Designing a nanobody against a halobacterial penicillinase repressor

The target is a penicillinase repressor from Halobacteria, or possibly one domain of it: MTMRDQIWNAALEQLVAKGKFKAAEVMDELDLSERQRQTVRRTLRQLEEQGWLSRESKQSGIWRLGKKGRMLLNVSEDTIDESRE

The starting design is a nanobody (VHH) of 126 residues: QVQLQESGGGLVQAGGSLRLSCAASERIFSIYDMGWFRQGPGKEREFAAAIRLSDGRTYYADSVKGRFTISRDNDKNTVYLQMNSLKPDDTAVYYCAALDLEPDDYVVREDDASYWGQGTQVTVSS

Here is the predicted structure of the unmutated complex.
């Protein structure tokens, strides 16, 4: 599992639990250190550029699910709801 | 599990000084910025002061600038808030917070906090 995949999975766990996250929370989840903060931030920006994450502005440190991620989760939620029937 | 513990609150006369302490776990102190918020009677919790882990940069609310000084002791995993020239309006519960501050953002918000302490009461009598 690549570092990018690990960061995305941790971000997704935070989003499911809380609806938002900050980079340090992903670092904490992955047992990363301060040395890796900029790598984490760069990866989050790449995920935003690709539509998986979003922020209010480029200066915000509060990350939320992007349009592409919402489409995926909505499909998963619809599937879960149907299975409960 | 307690991850942040404030101490040093109390009653002080206007014009006096008080030093608050916040002990953090080694893990929190190693990856989070640290700061203080306060909540006065009938008011919303507001930012007071913060210090960034990476370079020690400090941030202050305008209402405390010049009177409060934040510092950190990495050997003790403790952050301090030195409060001088205290006024009755400084009466509040003071909360330690573990923060993730953006490099170029000068505004510190509650949403920047990941962990909160339990709070310590500061009362400034006139």
């Amino acid at each position: 599992m690549t570092m990018r995949d690990q960061i995305w999975n941790a971000a997704l766990e935070q989003l499911v639990a809380k609806g938002k996250f900050k980079a340090a929370e992903v670092m904490d989840e992955l047992d990363l250190s301060e040395r890796q903060r900029q790598t984490v931030r760069r990866t989050l920006r790449q995920l935003e550029e690709q539509g998986w994450l979003s922020r209010e502005s480029k200066q915000s440190g509060i990350w939320r699910l992007g349009k592409k991620g919402r489409m995926l989760l909505n499909v998963s939620e619809d599937t879960i709801d149907e299975s409960r029937e | 599990q307690v991850q942040l513990q404030e101490s040093g609150g109390g009653l002080v006369q206007a014009g006096g000084s008080l030093r608050l302490s916040c002990a953090a776990s080694e893990r929190i102190f190693s990856i989070y910025d640290m700061g203080w918020f306060r909540q006065g009677p009938g008011k919303e919790r507001e930012f007071a002061a913060a210090i960034r882990l990476s370079d020690g940069r400090t941030y202050y609310a305008d209402s405390v600038k010049g009177r409060f000084t934040i510092s950190r002791d990495n050997d003790k995993n403790t952050v301090y808030l030195q409060m001088n020239s205290l006024k009755p309006d400084d009466t509040a519960v003071y909360y330690c917070a573990a923060l993730d501050l953006e490099p170029d953002d000068y505004v510190v918000r509650e949403d920047d906090a990941s962990y909160w302490g339990q709070g310590t009461q500061v009362t400034v009598s006139s």

Residues are numbered sequentially along each chain, without an antibody numbering scheme. All structures and binding outcomes here come from computation rather than measurement.

The nanobody sits on a highly charged surface. Its CDR1 loop lies along the target from Ala24 to Arg37, including the acidic Asp28 and Asp31, while CDR2 reaches the target's Glu34. The long, acidic CDR3 faces the target's Lys20, Lys22, Arg37 and Arg41 and the loop around Gly61. Each design is made from the running best, initially this starting design, and compared with it.

1. Would the binder bind better or worse after E102K? Far worse, the prediction says. Binder Glu102, in CDR3, forms a salt bridge with the target's Arg41 and rests against Ser60 and Gly61. The mutant cannot be placed reliably, plausibly because lysine brings a positive charge to an already positive patch.

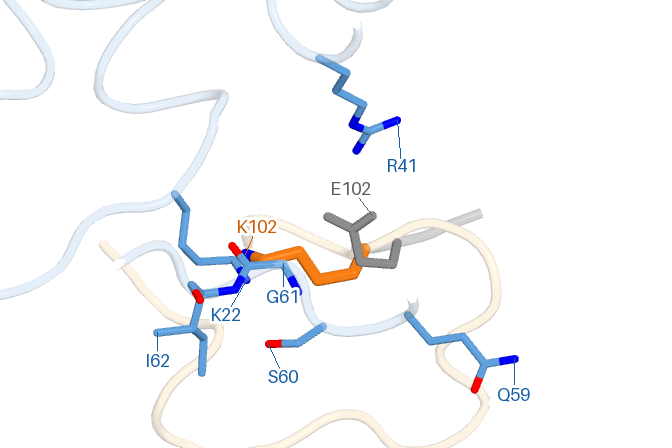
E102K, laid onto the earlier pose near target Arg41, Ser60 and Gly61, with the old side chain gray, the new one orange and target residues blue. These views use one predicted model apiece and draw its polar contacts as dashes; some don't hold up in repeat predictions, and the text doesn't count them.

2. Would R27Y be a gain or a loss for binding to the target? A large predicted loss. Binder Arg27, in CDR1, makes salt bridges with the target's Asp28 and Asp31 and hydrogen bonds to the backbone of Met27 and Leu32. Tyrosine has no charge to offer these acids, which may be why no dependable pose emerges.

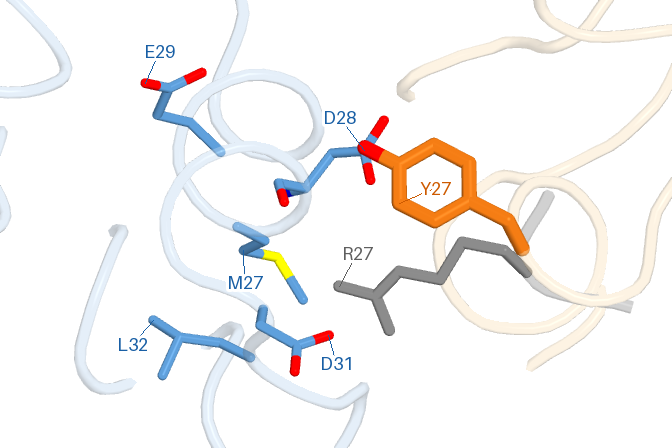
R27Y, overlaid on the earlier pose beside target Met27, Asp28, Asp31 and Leu32.

3. Is the effect of Y32E on affinity enhancing, neutral or detrimental? Strongly detrimental, as modelled. The binder's Tyr32, in CDR1, lies against target Ala24, and with glutamate the binding mode becomes uncertain. The likely cost is losing a ring over a nonpolar spot while adding an acid near the target's Glu25 and Asp28.

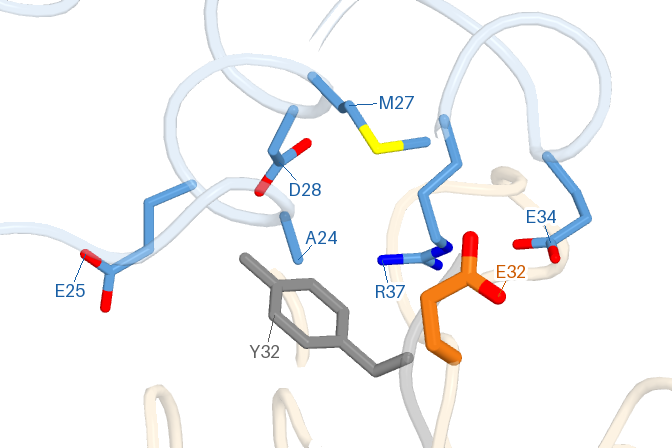
Y32E, overlaid on the earlier pose near target Ala24, Glu25 and Asp28.

4. In short, what is the expected effect of F29S+E102D+S114Y? It is expected to diminish binding greatly, and the pose is unresolved. Binder Phe29 has no steady target contact, Glu102 pairs with target Arg41, and Ser114 in CDR3 hydrogen bonds to target Glu25. An altered CDR1 shape, a shorter acid or a crowding tyrosine could each be responsible.

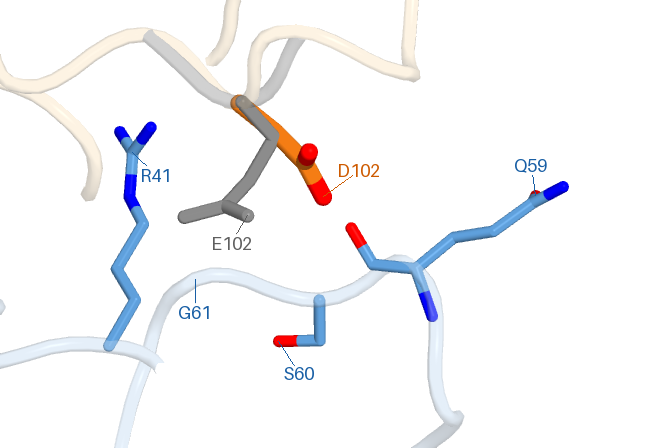
E102D, overlaid on the earlier pose near target Arg41, Ser60 and Gly61.

5. Plainly, does I31R+E102D+D111N help or harm binding? It is predicted to harm it badly. Binder Ile31 nestles against the target's Met27, Asp28 and Ser33, with its backbone bonded to Arg37. In CDR3, binder Asp111 pairs with target Lys20. This design puts a charge in a snug site, shortens Glu102 and neutralizes Asp111. It yields no trustworthy pose, and the causes cannot be separated.

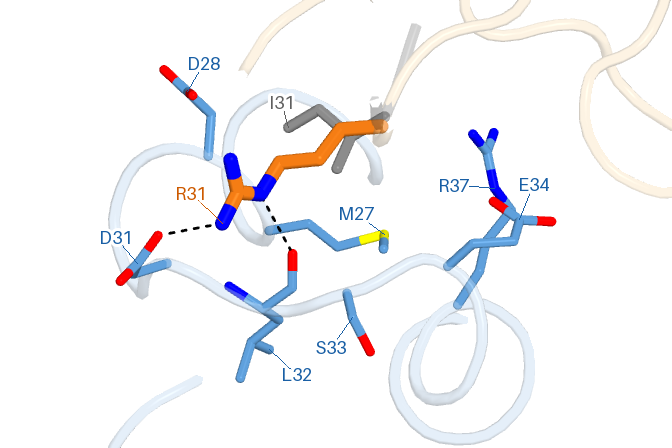
I31R among target Met27, Asp28, Ser33 and Arg37.

6. Does D100A push affinity up or down? Down, by prediction. Binder Asp100, in CDR3, forms salt bridges with the target's Arg37 and Arg41 and hydrogen bonds to the backbone of Ala23 and Ala24. Alanine's methyl group can do neither job, which probably explains why the complex is no longer well defined.

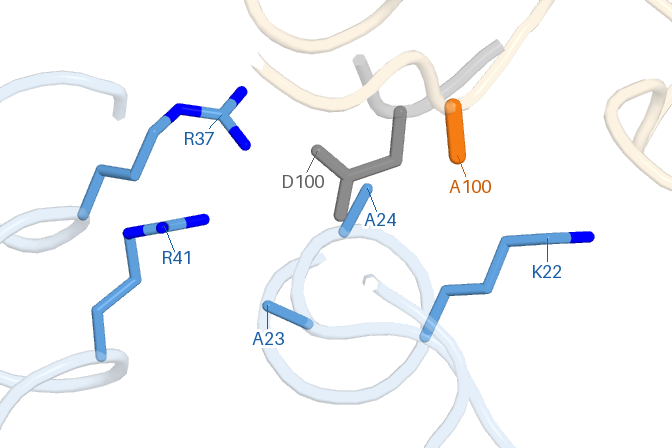
D100A near target Ala23, Ala24, Arg37 and Arg41.

7. Would binding be better or worse after D100W+E102W+D112T? Worse, apparently, with no firm pose predicted. The three binder acids originally pair with target bases: Asp100 with Arg37 and Arg41, Glu102 with Arg41, and Asp112 with Lys22. Lost charge or the bulk of the tryptophans could be the trouble, but no single mutation can be blamed.

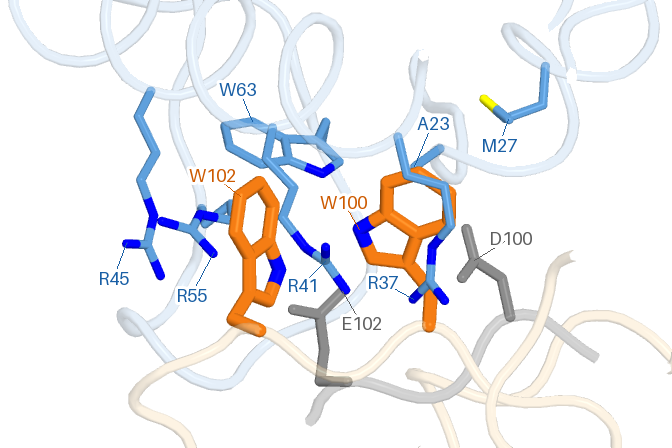
D100W+E102W near target Ala23, Arg37, Arg41 and Arg45.

8. Would L53N be a gain or a loss? A loss, as computed. Binder Leu53, in CDR2, leans on target Glu34. Asparagine hydrogen bonds to that residue instead, and binder Glu102 gains a salt bridge with target Arg45. These contacts do not explain the decline, a reminder that new polar bonds need not improve a design.

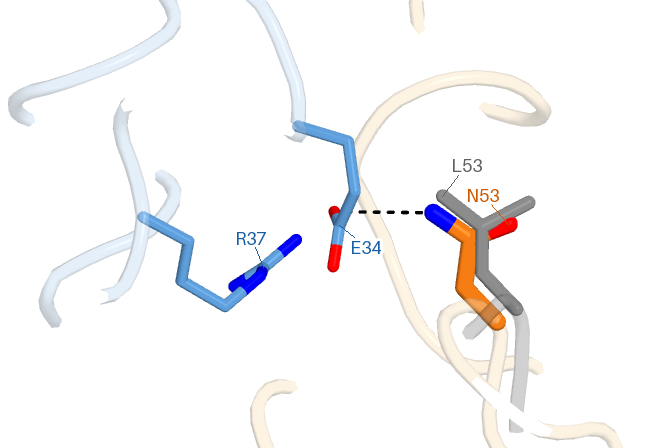
L53N beside target Glu34 and Arg37.

9. Is L53V enhancing, neutral or detrimental? About neutral in the prediction, so the running best stays. Where binder Leu53 rests on target Glu34, the shorter valine only grazes Glu34 and Arg37. Binder Glu102 also loses its salt bridge with target Arg41. Neither that bridge nor leucine's close fit seems indispensable.

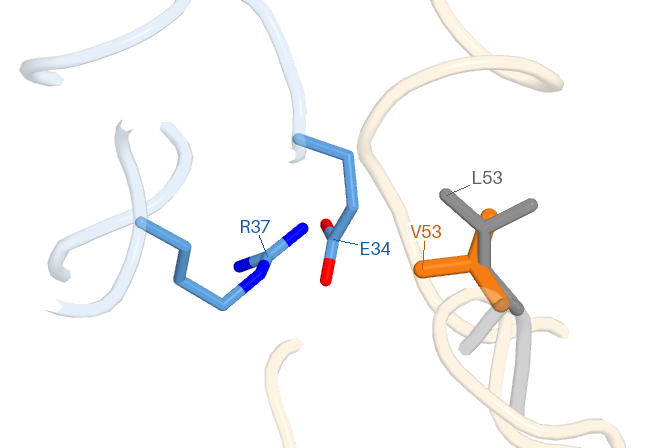
L53V beside target Glu34 and Arg37.

10. What should we expect from S30I+D100L+D105Q? Binding is expected to diminish sharply, with no settled pose. Binder Ser30 and Asp105 merely brush the target's Glu34 and Gln59, respectively, whereas Asp100 is bonded to its arginines and backbone. Given design 6, losing Asp100 is a reasonable suspect, though the other mutations may contribute.

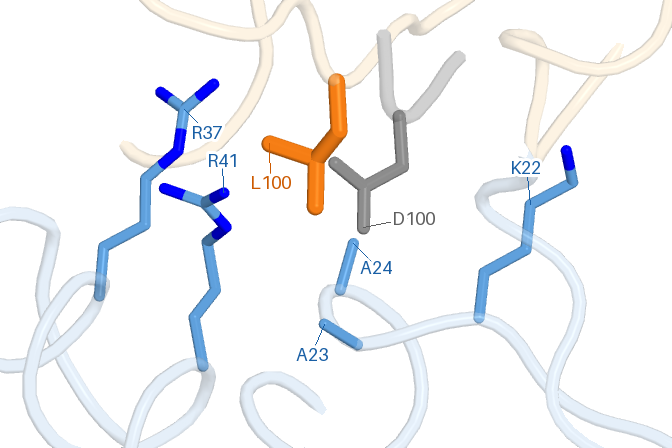
D100L near target Ala23, Ala24, Arg37 and Arg41.

11. Does R27M help or harm the binder? It does great harm to predicted binding, and the nanobody's position becomes unclear. Methionine is long and flexible like the binder's Arg27, but cannot form its salt bridges to target Asp28 and Asp31. Length alone appears insufficient.

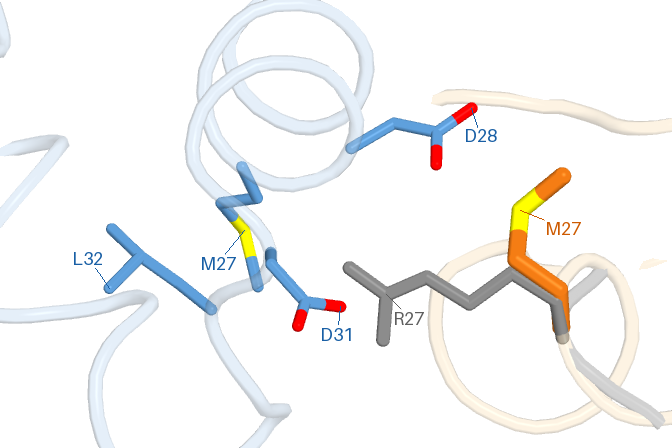
R27M, overlaid on the earlier pose beside target Asp28 and Asp31.

12. Which way does R27N push affinity? Far down, according to the modelling, again without a reliable pose. Asparagine can donate hydrogen bonds, but lacks the reach and charge with which binder Arg27 engages the target's Asp28, Asp31 and nearby backbone. Polarity alone seems insufficient too.

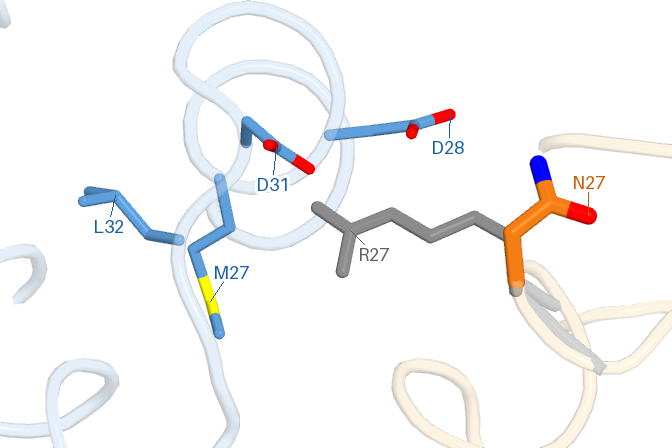
R27N, overlaid on the earlier pose beside target Met27, Asp28, Asp31 and Leu32.

13. Would the binder do better or worse with D105K+D111S+S114A? Far worse in predicted binding, with its placement in doubt. The mutations reverse the charge of binder Asp105 near target Gln59, remove the Asp111 acid that pairs with target Lys20, and remove the Ser114 hydroxyl that bonds to target Glu25. Any of these CDR3 changes might matter.

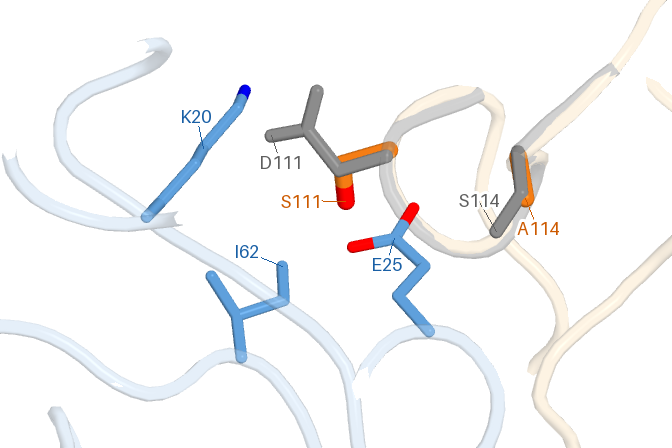
D111S+S114A, overlaid on the earlier pose near target Lys20, Glu25 and Ile62.

14. Would D112Y be a gain or a loss? A predicted gain. Binder Asp112, in CDR3, gives up its salt bridge with target Lys22, and the tyrosine settles against Ile62. Covering that nonpolar side chain may be worth more than a charge pair that competes with water. This design becomes the running best, carrying D112Y forward.

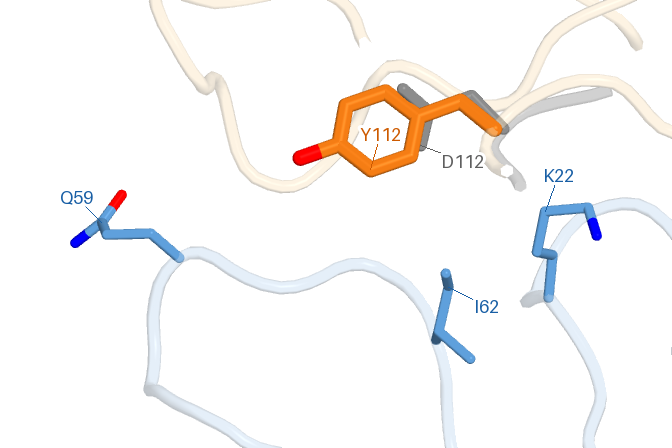
D112Y near target Lys22, Gln59 and Ile62.

15. How would you classify S114D: enhancing, neutral or detrimental? Severely detrimental to computed affinity. Binder Ser114 touches and hydrogen bonds to target Glu25. Aspartate would set one negative charge against another, a plausible reason why the design finds no convincing pose.

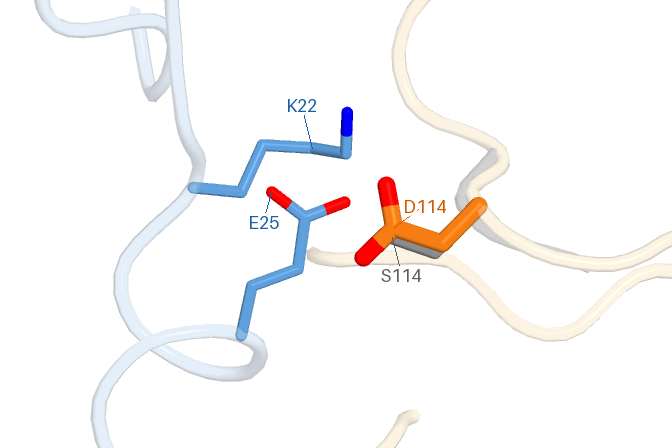
S114D, overlaid on the earlier pose near target Lys22 and Glu25.

16. What is the expected effect of Y32W? It is expected to enhance binding. Binder Tyr32 contacts target Ala24, while tryptophan covers both Ala24 and Glu25. Elsewhere, binder Glu102 now meets target Arg37, and binder Ser114 gains a hydrogen bond to target Lys22. Together with design 3, this suggests the site rewards a broad aromatic face. Y32W joins D112Y in the running best.

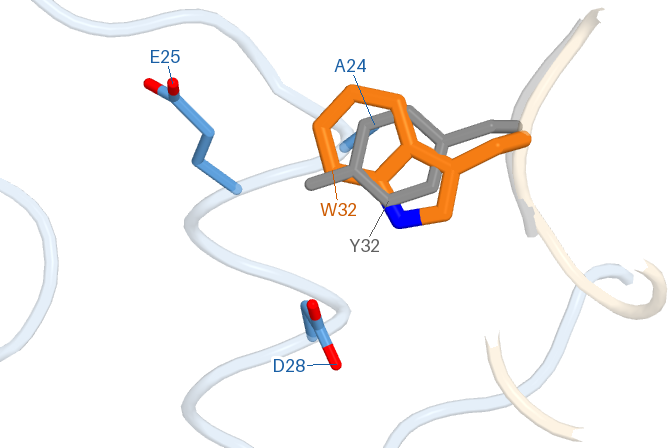
Y32W beside target Ala24, Glu25 and Asp28.

17. On this new background, does R27Y help or harm? It harms predicted binding heavily, as before. In the running best, the contacts of binder Arg27 have narrowed to a salt bridge with target Asp28. Even so, tyrosine leaves the pose undetermined, suggesting that the positive charge still matters.

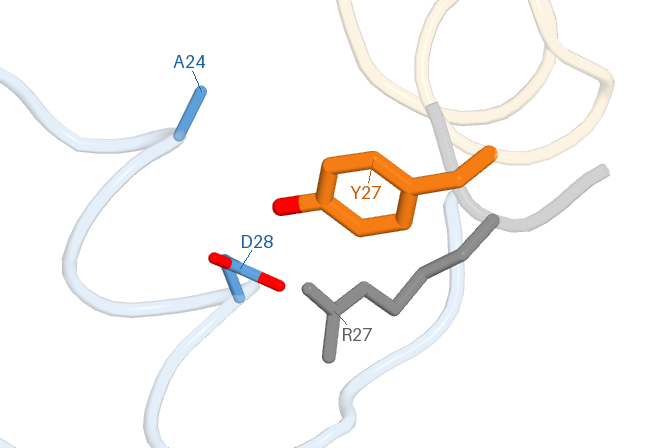
R27Y near target Ala24 and Asp28.

18. Does D111Y send affinity up or down? Steeply down, as predicted, with no credible pose. Binder Asp111 now hydrogen bonds to target Lys22 through its backbone. Tyrosine could in principle keep that bond, so the contact does not explain the result. Extra bulk, or lost charge near target Lys20, may be responsible.

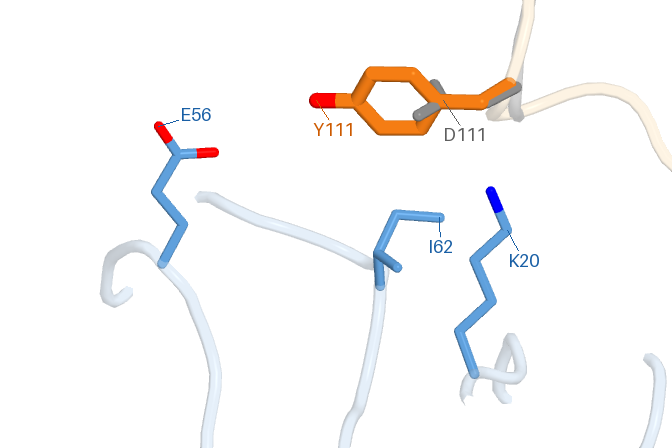
D111Y near target Lys20, Glu56 and Ile62.

19. Would binding be better or worse after L53R+P103I+D104E? Better, the prediction says. Binder Arg53 keeps leucine's contact with target Glu34 and adds a salt bridge to it, despite lying near the like-charged Arg37. In CDR3, Pro103 touches the target's Arg41, Gln59 and Ser60, whereas Ile103 meets Gly61. The longer Glu104 rests on target Gln59, which Asp104 only skims. Binder Tyr112 also reaches target Gly61, while binder Glu102 stops lying against target Arg41. No mutation can be credited alone, and all three enter the running best.

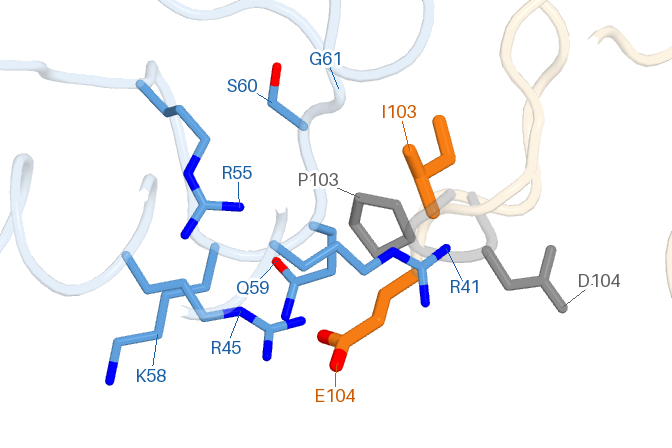
P103I+D104E near target Arg41, Gln59, Ser60 and Gly61.

The best design overall carries Y32W+L53R+P103I+D104E+D112Y. It is predicted to bind far better than the starting design, and its interface is modelled with confidence.

Its sequence is: QVQLQESGGGLVQAGGSLRLSCAASERIFSIWDMGWFRQGPGKEREFAAAIRRSDGRTYYADSVKGRFTISRDNDKNTVYLQMNSLKPDDTAVYYCAALDLEIEDYVVREDYASYWGQGTQVTVSS

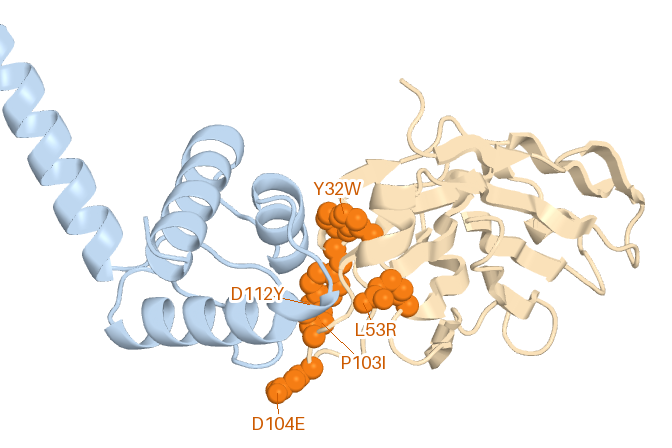
The whole final complex, with the target pale blue, the binder pale orange and the side chains that differ from the start as orange spheres.

What does this target want from a binder? The predictions favor two charged anchors. Arginine at binder position 27 engages the target's Asp28, Asp31 and neighboring backbone, and aspartate at 100 engages its Arg37 and the backbone of Ala23 and Ala24. They also favor aromatic side chains at two binder positions: tryptophan at 32, over target Ala24 and Glu25, and tyrosine at 112, against target Gly61 and Ile62.

Around these, the predictions support keeping the binder's Glu102 near the target's arginines, Asp111 by target Lys22 and Ile62, and the small, neutral Ser114 at target Glu25. Binder Ile31 fits against target Met27, though it is never changed alone. Binder position 53 tolerates valine, and Arg53, Ile103 and Glu104 are favored as a set.

The predictions argue against uncharged replacements for the binder's Arg27 or Asp100, acids at 32 or 114, lysine at 102, asparagine at 53 and tyrosine at 111.